Recognition of a cupin domain by a minibinder

A binder for this cupin type-2 domain-containing protein, from the Bacteroidota/Chlorobiota group, faced a surface where aromatic and aliphatic side chains lay among charged ones. Covering such a surface strips water from polar atoms, a cost that new contacts must repay.

Target sequence: MKSFGASEEFLLDENQEWEKVGEGVQRKIMGYDDKIMLVKVKFDEGGIGYEHSHYHSQTTYVASGEFEFMIGGVTKTVKEGDSVYMPPHVPHGATCTKSGILIDVFSPIREDFMLK

Starting minibinder, 73 residues: SERRRMEKAHKIAKKLAKEVKKAFEKLGYEVLGVDENVKIDGSIILAVYVYDPKKKEEEKFFINVEVPEELLR

All structures were predicted, and all changes in binding were computed from them rather than measured. Each variant was made from, and compared with, the best design so far, called the template. Residues belong to the binder unless assigned to the target.

With asparagine in place of Asp35, the predicted hold on the target loosened. This first-strand residue kept its hydrogen bond to the backbone of target Tyr55 and added one to target His56, but Ile40 and Phe62 lost some packing. The site may have preferred a charged carboxylate to a neutral amide.

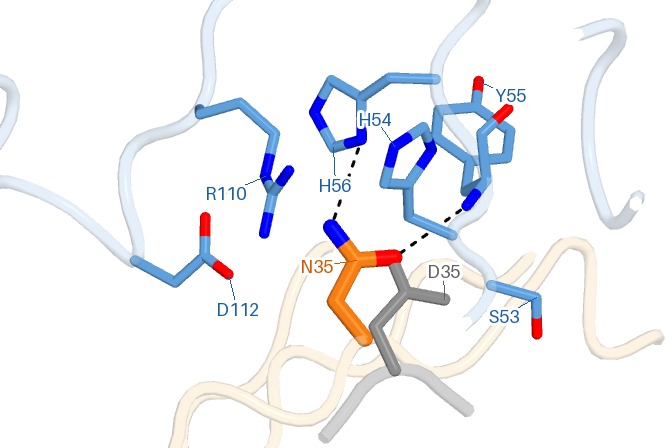
Asparagine (orange) in place of Asp35 (gray), with target His54, Tyr55 and His56 (blue). Throughout, dashed lines are the polar contacts of just the one model drawn; only those that persist from model to model count as bonds in the text.

Should leucine in place of Glu2 and valine in place of Ile40 be adopted, the model indicated, the target would be held more tightly. In the first helix, Glu2 had lain near the like charge of target Glu23; leucine rested against target Gly22 and Glu23, plausibly relieving repulsion. The smaller loop residue Val40 kept target Lys20 and Val21 but left Gly22. Both mutations entered the template.

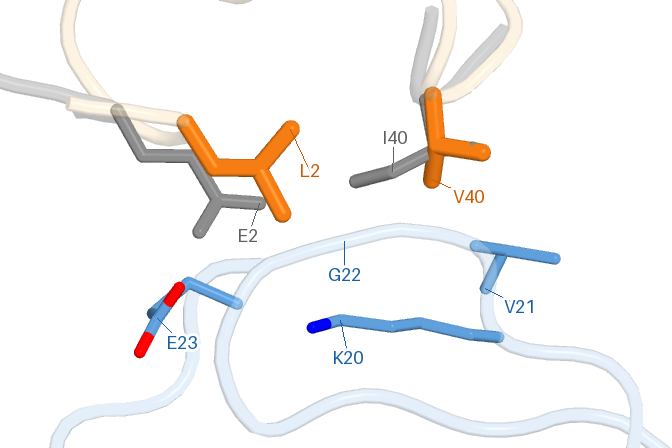
Leu2 and Val40, with target Lys20 through Glu23.

A variant with glutamate in place of Leu2, asparagine in place of Asp35, valine in place of Lys60 and phenylalanine in place of Asn64 was expected to fall far behind the template. It could not be placed reliably on the target. Among other changes, it removed the lysine that had paired with target Glu111.

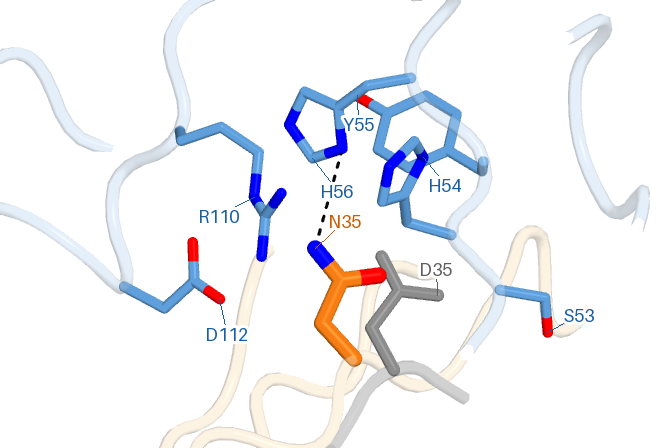
Asparagine at 35, with target His54, Tyr55 and His56.

The variant carrying isoleucine in place of Leu32, alanine in place of Asp35, leucine in place of Ile45 and tyrosine in place of Lys60 was predicted to bind much less tightly. Hydrogen bonds to target His89 and the Tyr55 backbone vanished, as did the salt bridge to target Glu111. New packing against target Phe4 and Asp112 apparently could not compensate.

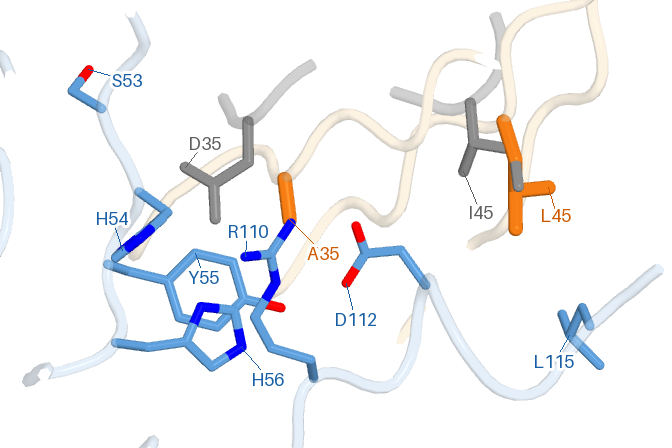
Ala35 and Leu45, with target Tyr55, Asp112 and Leu115.

Modelled next were glutamine in place of His10, asparagine in place of Asp35, valine in place of Lys60 and tyrosine in place of Asn64, which appeared to impair binding greatly. Position 10 left target Tyr50, position 35 turned from target Tyr55 to Asp112, and the salt bridge was lost. Tyr64 only grazed target Leu115.

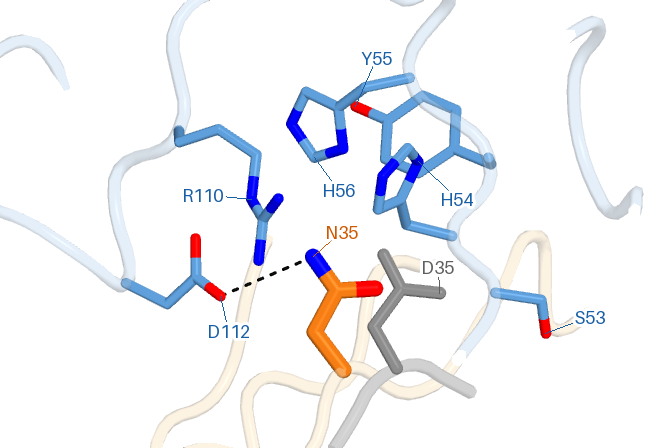
Asparagine at 35, with target Tyr55 and Asp112.

With glutamine in place of both Arg3 and Asp35, valine in place of Ile45 and isoleucine in place of Glu58, the computed hold loosened sharply. No dependable complex emerged. Asp35 and Glu58 had both hydrogen-bonded to target Tyr55, so anchoring there may have suffered.

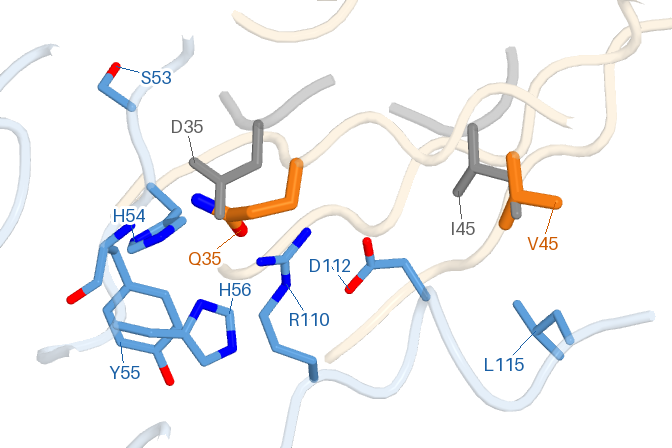
Gln35 and Val45, with target Tyr55 and Leu115.

Were glutamate adopted in place of Leu2 and valine in place of Lys60, the target was expected to be held more weakly. Glu2 formed a salt bridge to target Lys20 but again approached target Glu23, while Val60 hardly reached target Glu111. New hydrogen bonds from Tyr49 seemed insufficient to offset these changes.

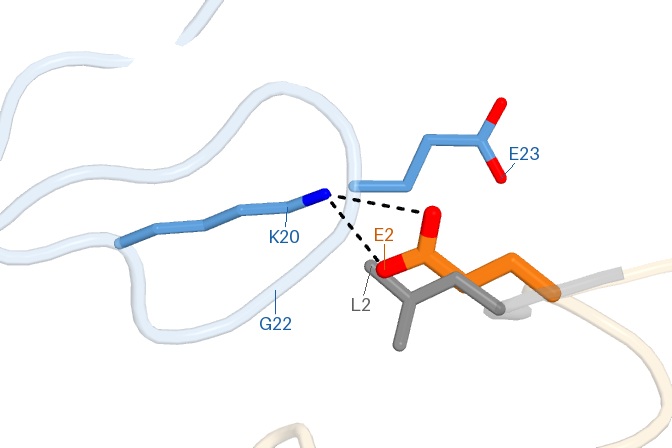
Glutamate at 2, with target Lys20 and Glu23.

If tested, lysine in place of Arg3, threonine in place of Leu32, alanine in place of Gly33 and asparagine in place of Asp35 were predicted to trail the template badly. The first-strand mutations altered a stretch that had faced target Tyr55 and His89, but without a credible bound structure the cause remained open.

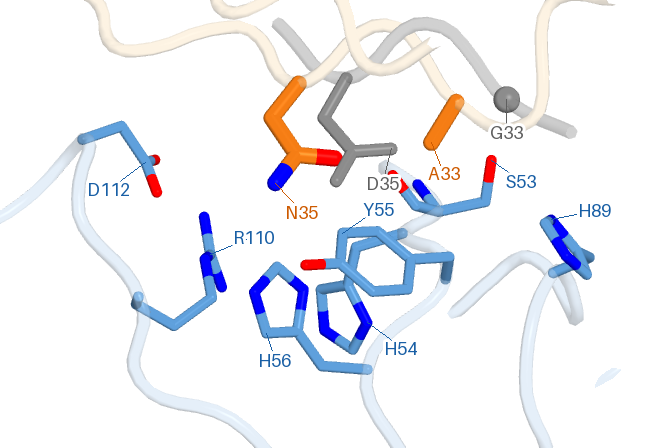
Ala33 and Asn35, with target Tyr55 and His89.

The variant with serine in place of Gly33 bound more tightly in the model. Glycine had scarcely touched target His89, whereas serine lay against target Tyr55, taking over from Leu32, and Tyr49 gained a hydrogen bond to target His56. A small side chain seemed to fill available space, and Ser33 was retained.

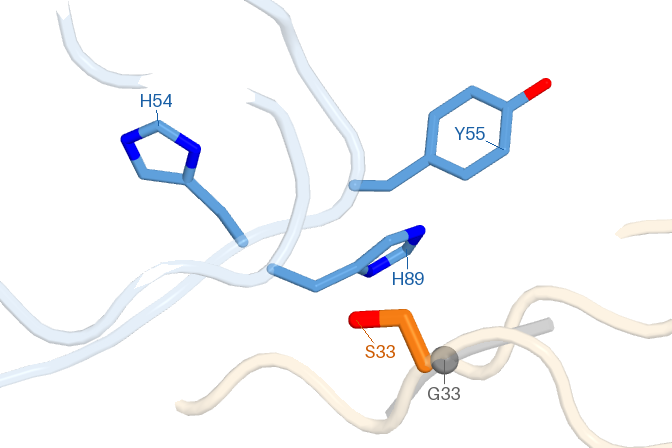
Serine at 33, with target His54, Tyr55 and His89.

Valine in place of Lys60 was then modelled alone and appeared to impair binding. The third-strand lysine had touched target Met1 and formed a salt bridge with target Glu111. Short, uncharged valine barely reached either, suggesting that length and positive charge suited this position.

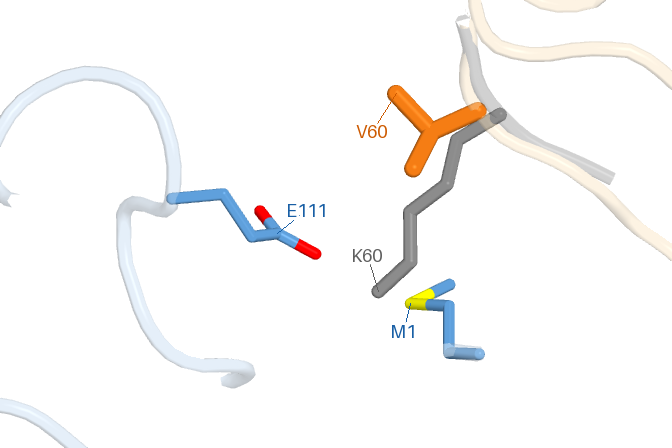
Valine at 60, with target Met1 and Glu111.

With aspartate in place of Glu7, isoleucine in place of Leu16, leucine in place of Asn37 and lysine in place of Asn64, the predicted hold tightened. Helical Asp7 hydrogen-bonded to target Tyr50, where glutamate had only packed. Leu37 traded hydrogen bonds with target Asp112 for packing that extended to target Phe113, a suitable nonpolar partner. Positions 16 and 64 made little or no contact. All four were kept, their separate contributions unresolved.

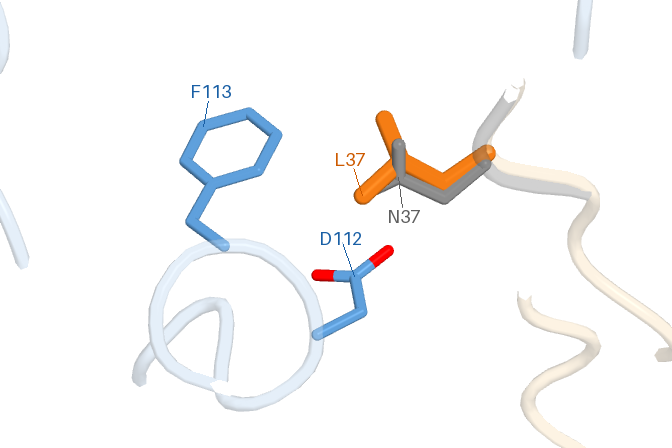
Leucine at 37, with target Asp112 and Phe113.

Adopting tryptophan in place of both Lys39 and Glu58, leucine in place of Ile45 and methionine in place of Phe62 was predicted to leave the target far more weakly held. The binder's placement became uncertain. Possible costs included the former hydrogen bonds to target Leu115 and Tyr55 and the broad packing of the Phe62 ring.

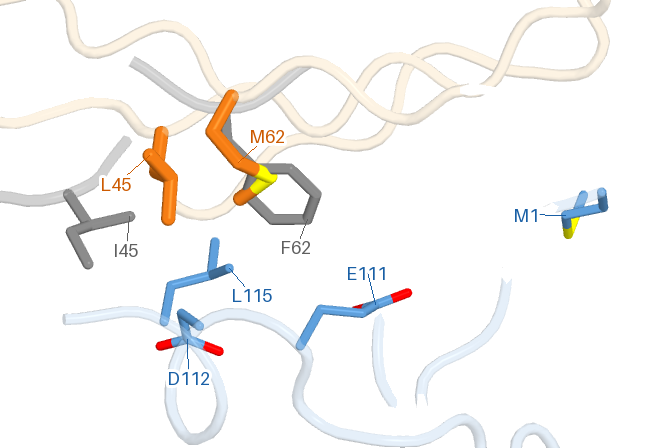
Leu45 and Met62, with target Glu111, Asp112 and Leu115.

Alanine in place of Asp35, with leucine in place of Lys39, Val40 and Phe62, was expected to come out far behind the template. No bound arrangement was trustworthy, although nonpolar side chains at 35 and 39 could not have reproduced the earlier hydrogen bonds to the target backbone.

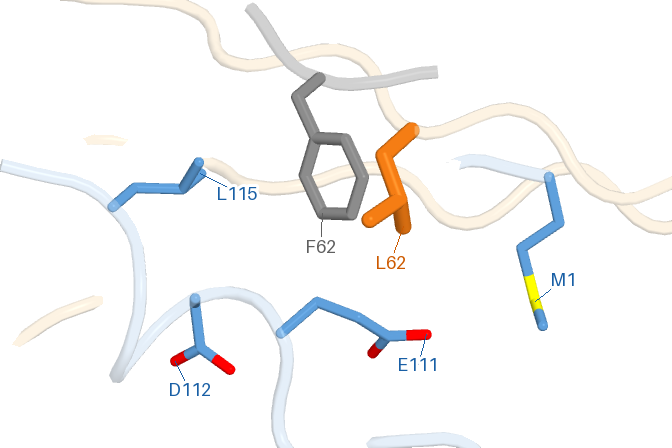
Leucine at 62, with target Met1, Glu111 and Leu115.

The variant with tryptophan in place of Asp35, glutamine in place of both Lys39 and Lys64, and asparagine in place of Glu58 was computed to bind much less tightly. A bulky indole may have fitted poorly beside target His54, but the geometry was too uncertain to tell.

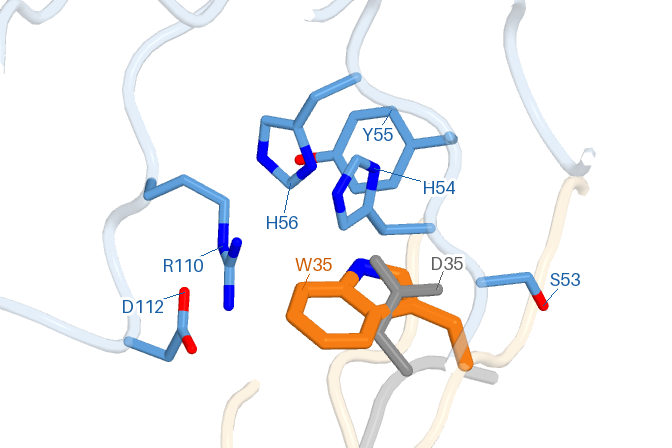
Tryptophan at 35, with target His54, Tyr55 and His56.

When modelled, phenylalanine in place of His10, alanine in place of Asp35, valine in place of Ile45 and arginine in place of Tyr49 appeared to impair binding severely. New contacts could not be assigned. The mutations removed both the Asp35 carboxylate and the second-strand ring that had lain against target Tyr55 and His56.

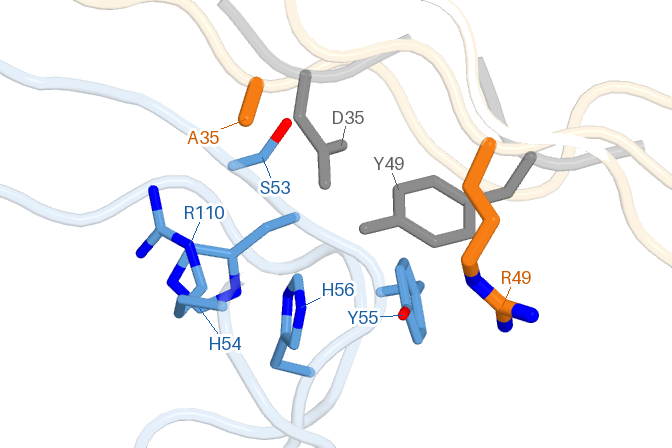
Ala35 and Arg49, with target Tyr55, His56 and Arg110.

With glutamate in place of Asp7, asparagine in place of both Ser33 and Leu37, and isoleucine in place of Val40, the predicted hold loosened greatly. Asn33 added a hydrogen bond to target His89, but position 7 lost its bond to target Tyr50 and position 37 its packing on target Phe113. Undoing earlier mutations may have outweighed the added polar contacts.

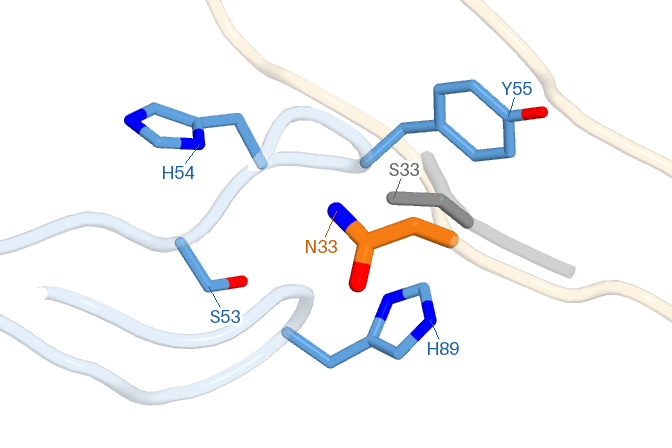
Asparagine at 33, with target His54, Tyr55 and His89.

Should aspartate in place of Glu30, threonine in place of Glu36, proline in place of Val38 and phenylalanine in place of Leu46 be adopted, the model indicated, the target would be held more tightly. None of the new strand residues made steady contact. Target Lys20 passed from Val40 to Leu2, and Lys14 lost its hydrogen bond to the backbone of target Glu51. The contacts did not explain the gain, but all four joined the template.

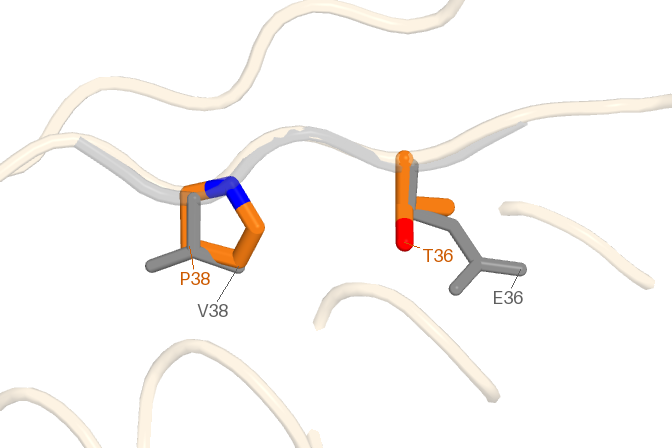
Thr36 and Pro38, with no target residue near enough to draw.

If tested, serine in place of both Thr36 and Tyr49, with tyrosine in place of both Leu37 and Lys60, was expected to finish far behind. No convincing complex formed in the model. Contacts with target His56, Glu111 and Phe113 had been put at risk together, so no single mutation could be blamed.

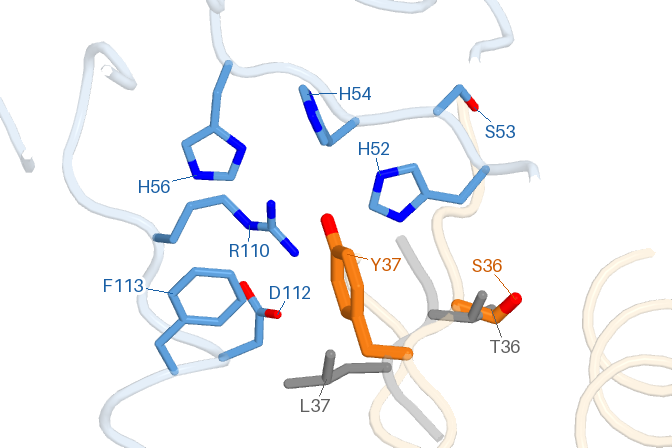
Ser36 and Tyr37, with target His52, Asp112 and Phe113.

The variant with glutamine in place of His10 and tyrosine in place of Ser33 was predicted to bind far less tightly. Its orientation was unresolved. Tyrosine may have been too large where serine had met target Tyr55, or the histidine ring may have been missed at target Tyr50.

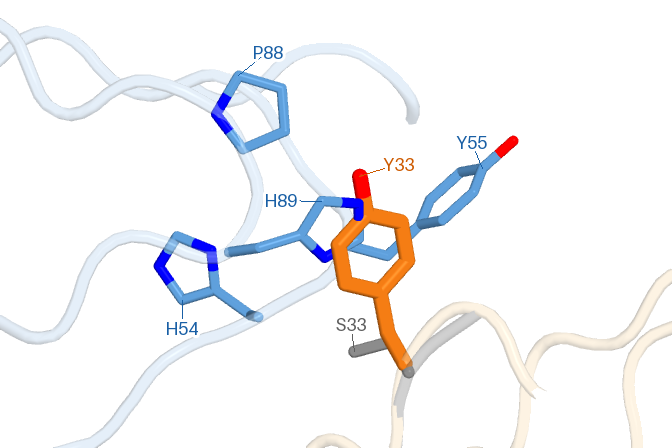
Tyrosine at 33, laid onto the template's pose, with target Tyr55, Pro88 and His89.

The best design carried Leu2, Asp7, Ile16, Asp30, Ser33, Thr36, Leu37, Pro38, Val40, Phe46 and Lys64. Its interface was modelled with confidence, and its predicted binding was far better than at the start.

Final sequence: SLRRRMDKAHKIAKKIAKEVKKAFEKLGYDVLSVDTLPKVDGSIIFAVYVYDPKKKEEEKFFIKVEVPEELLR

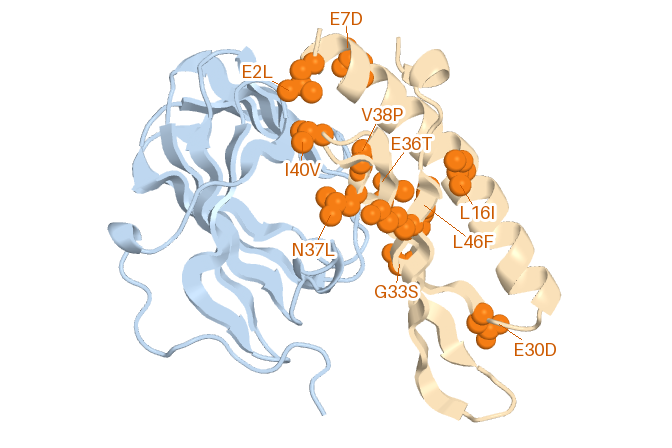
The final complex, with the target pale blue, the binder pale orange and the changed side chains as orange spheres.

The predictions favored a binder that surrounded target His54, Tyr55 and His56 with a small serine at 33, aspartate at 35, tyrosine at 49 and glutamate at 58. Along target Glu111 to Leu115, they favored a salt-bridging lysine at 60 amid nonpolar Leu37, Ile45 and Phe62. On the helix, they favored Met6, a hydrogen-bonding Asp7 and His10 against target Tyr50, and uncharged leucine at 2 beside target Glu23. Only the preferences at 33, 35 and 60 were isolated by single mutations; the rest were inferred from contacts and combined changes. The predictions argued against replacing Asp35 or Lys60 and, less certainly, against a bulky residue at 33 or an acid at 2.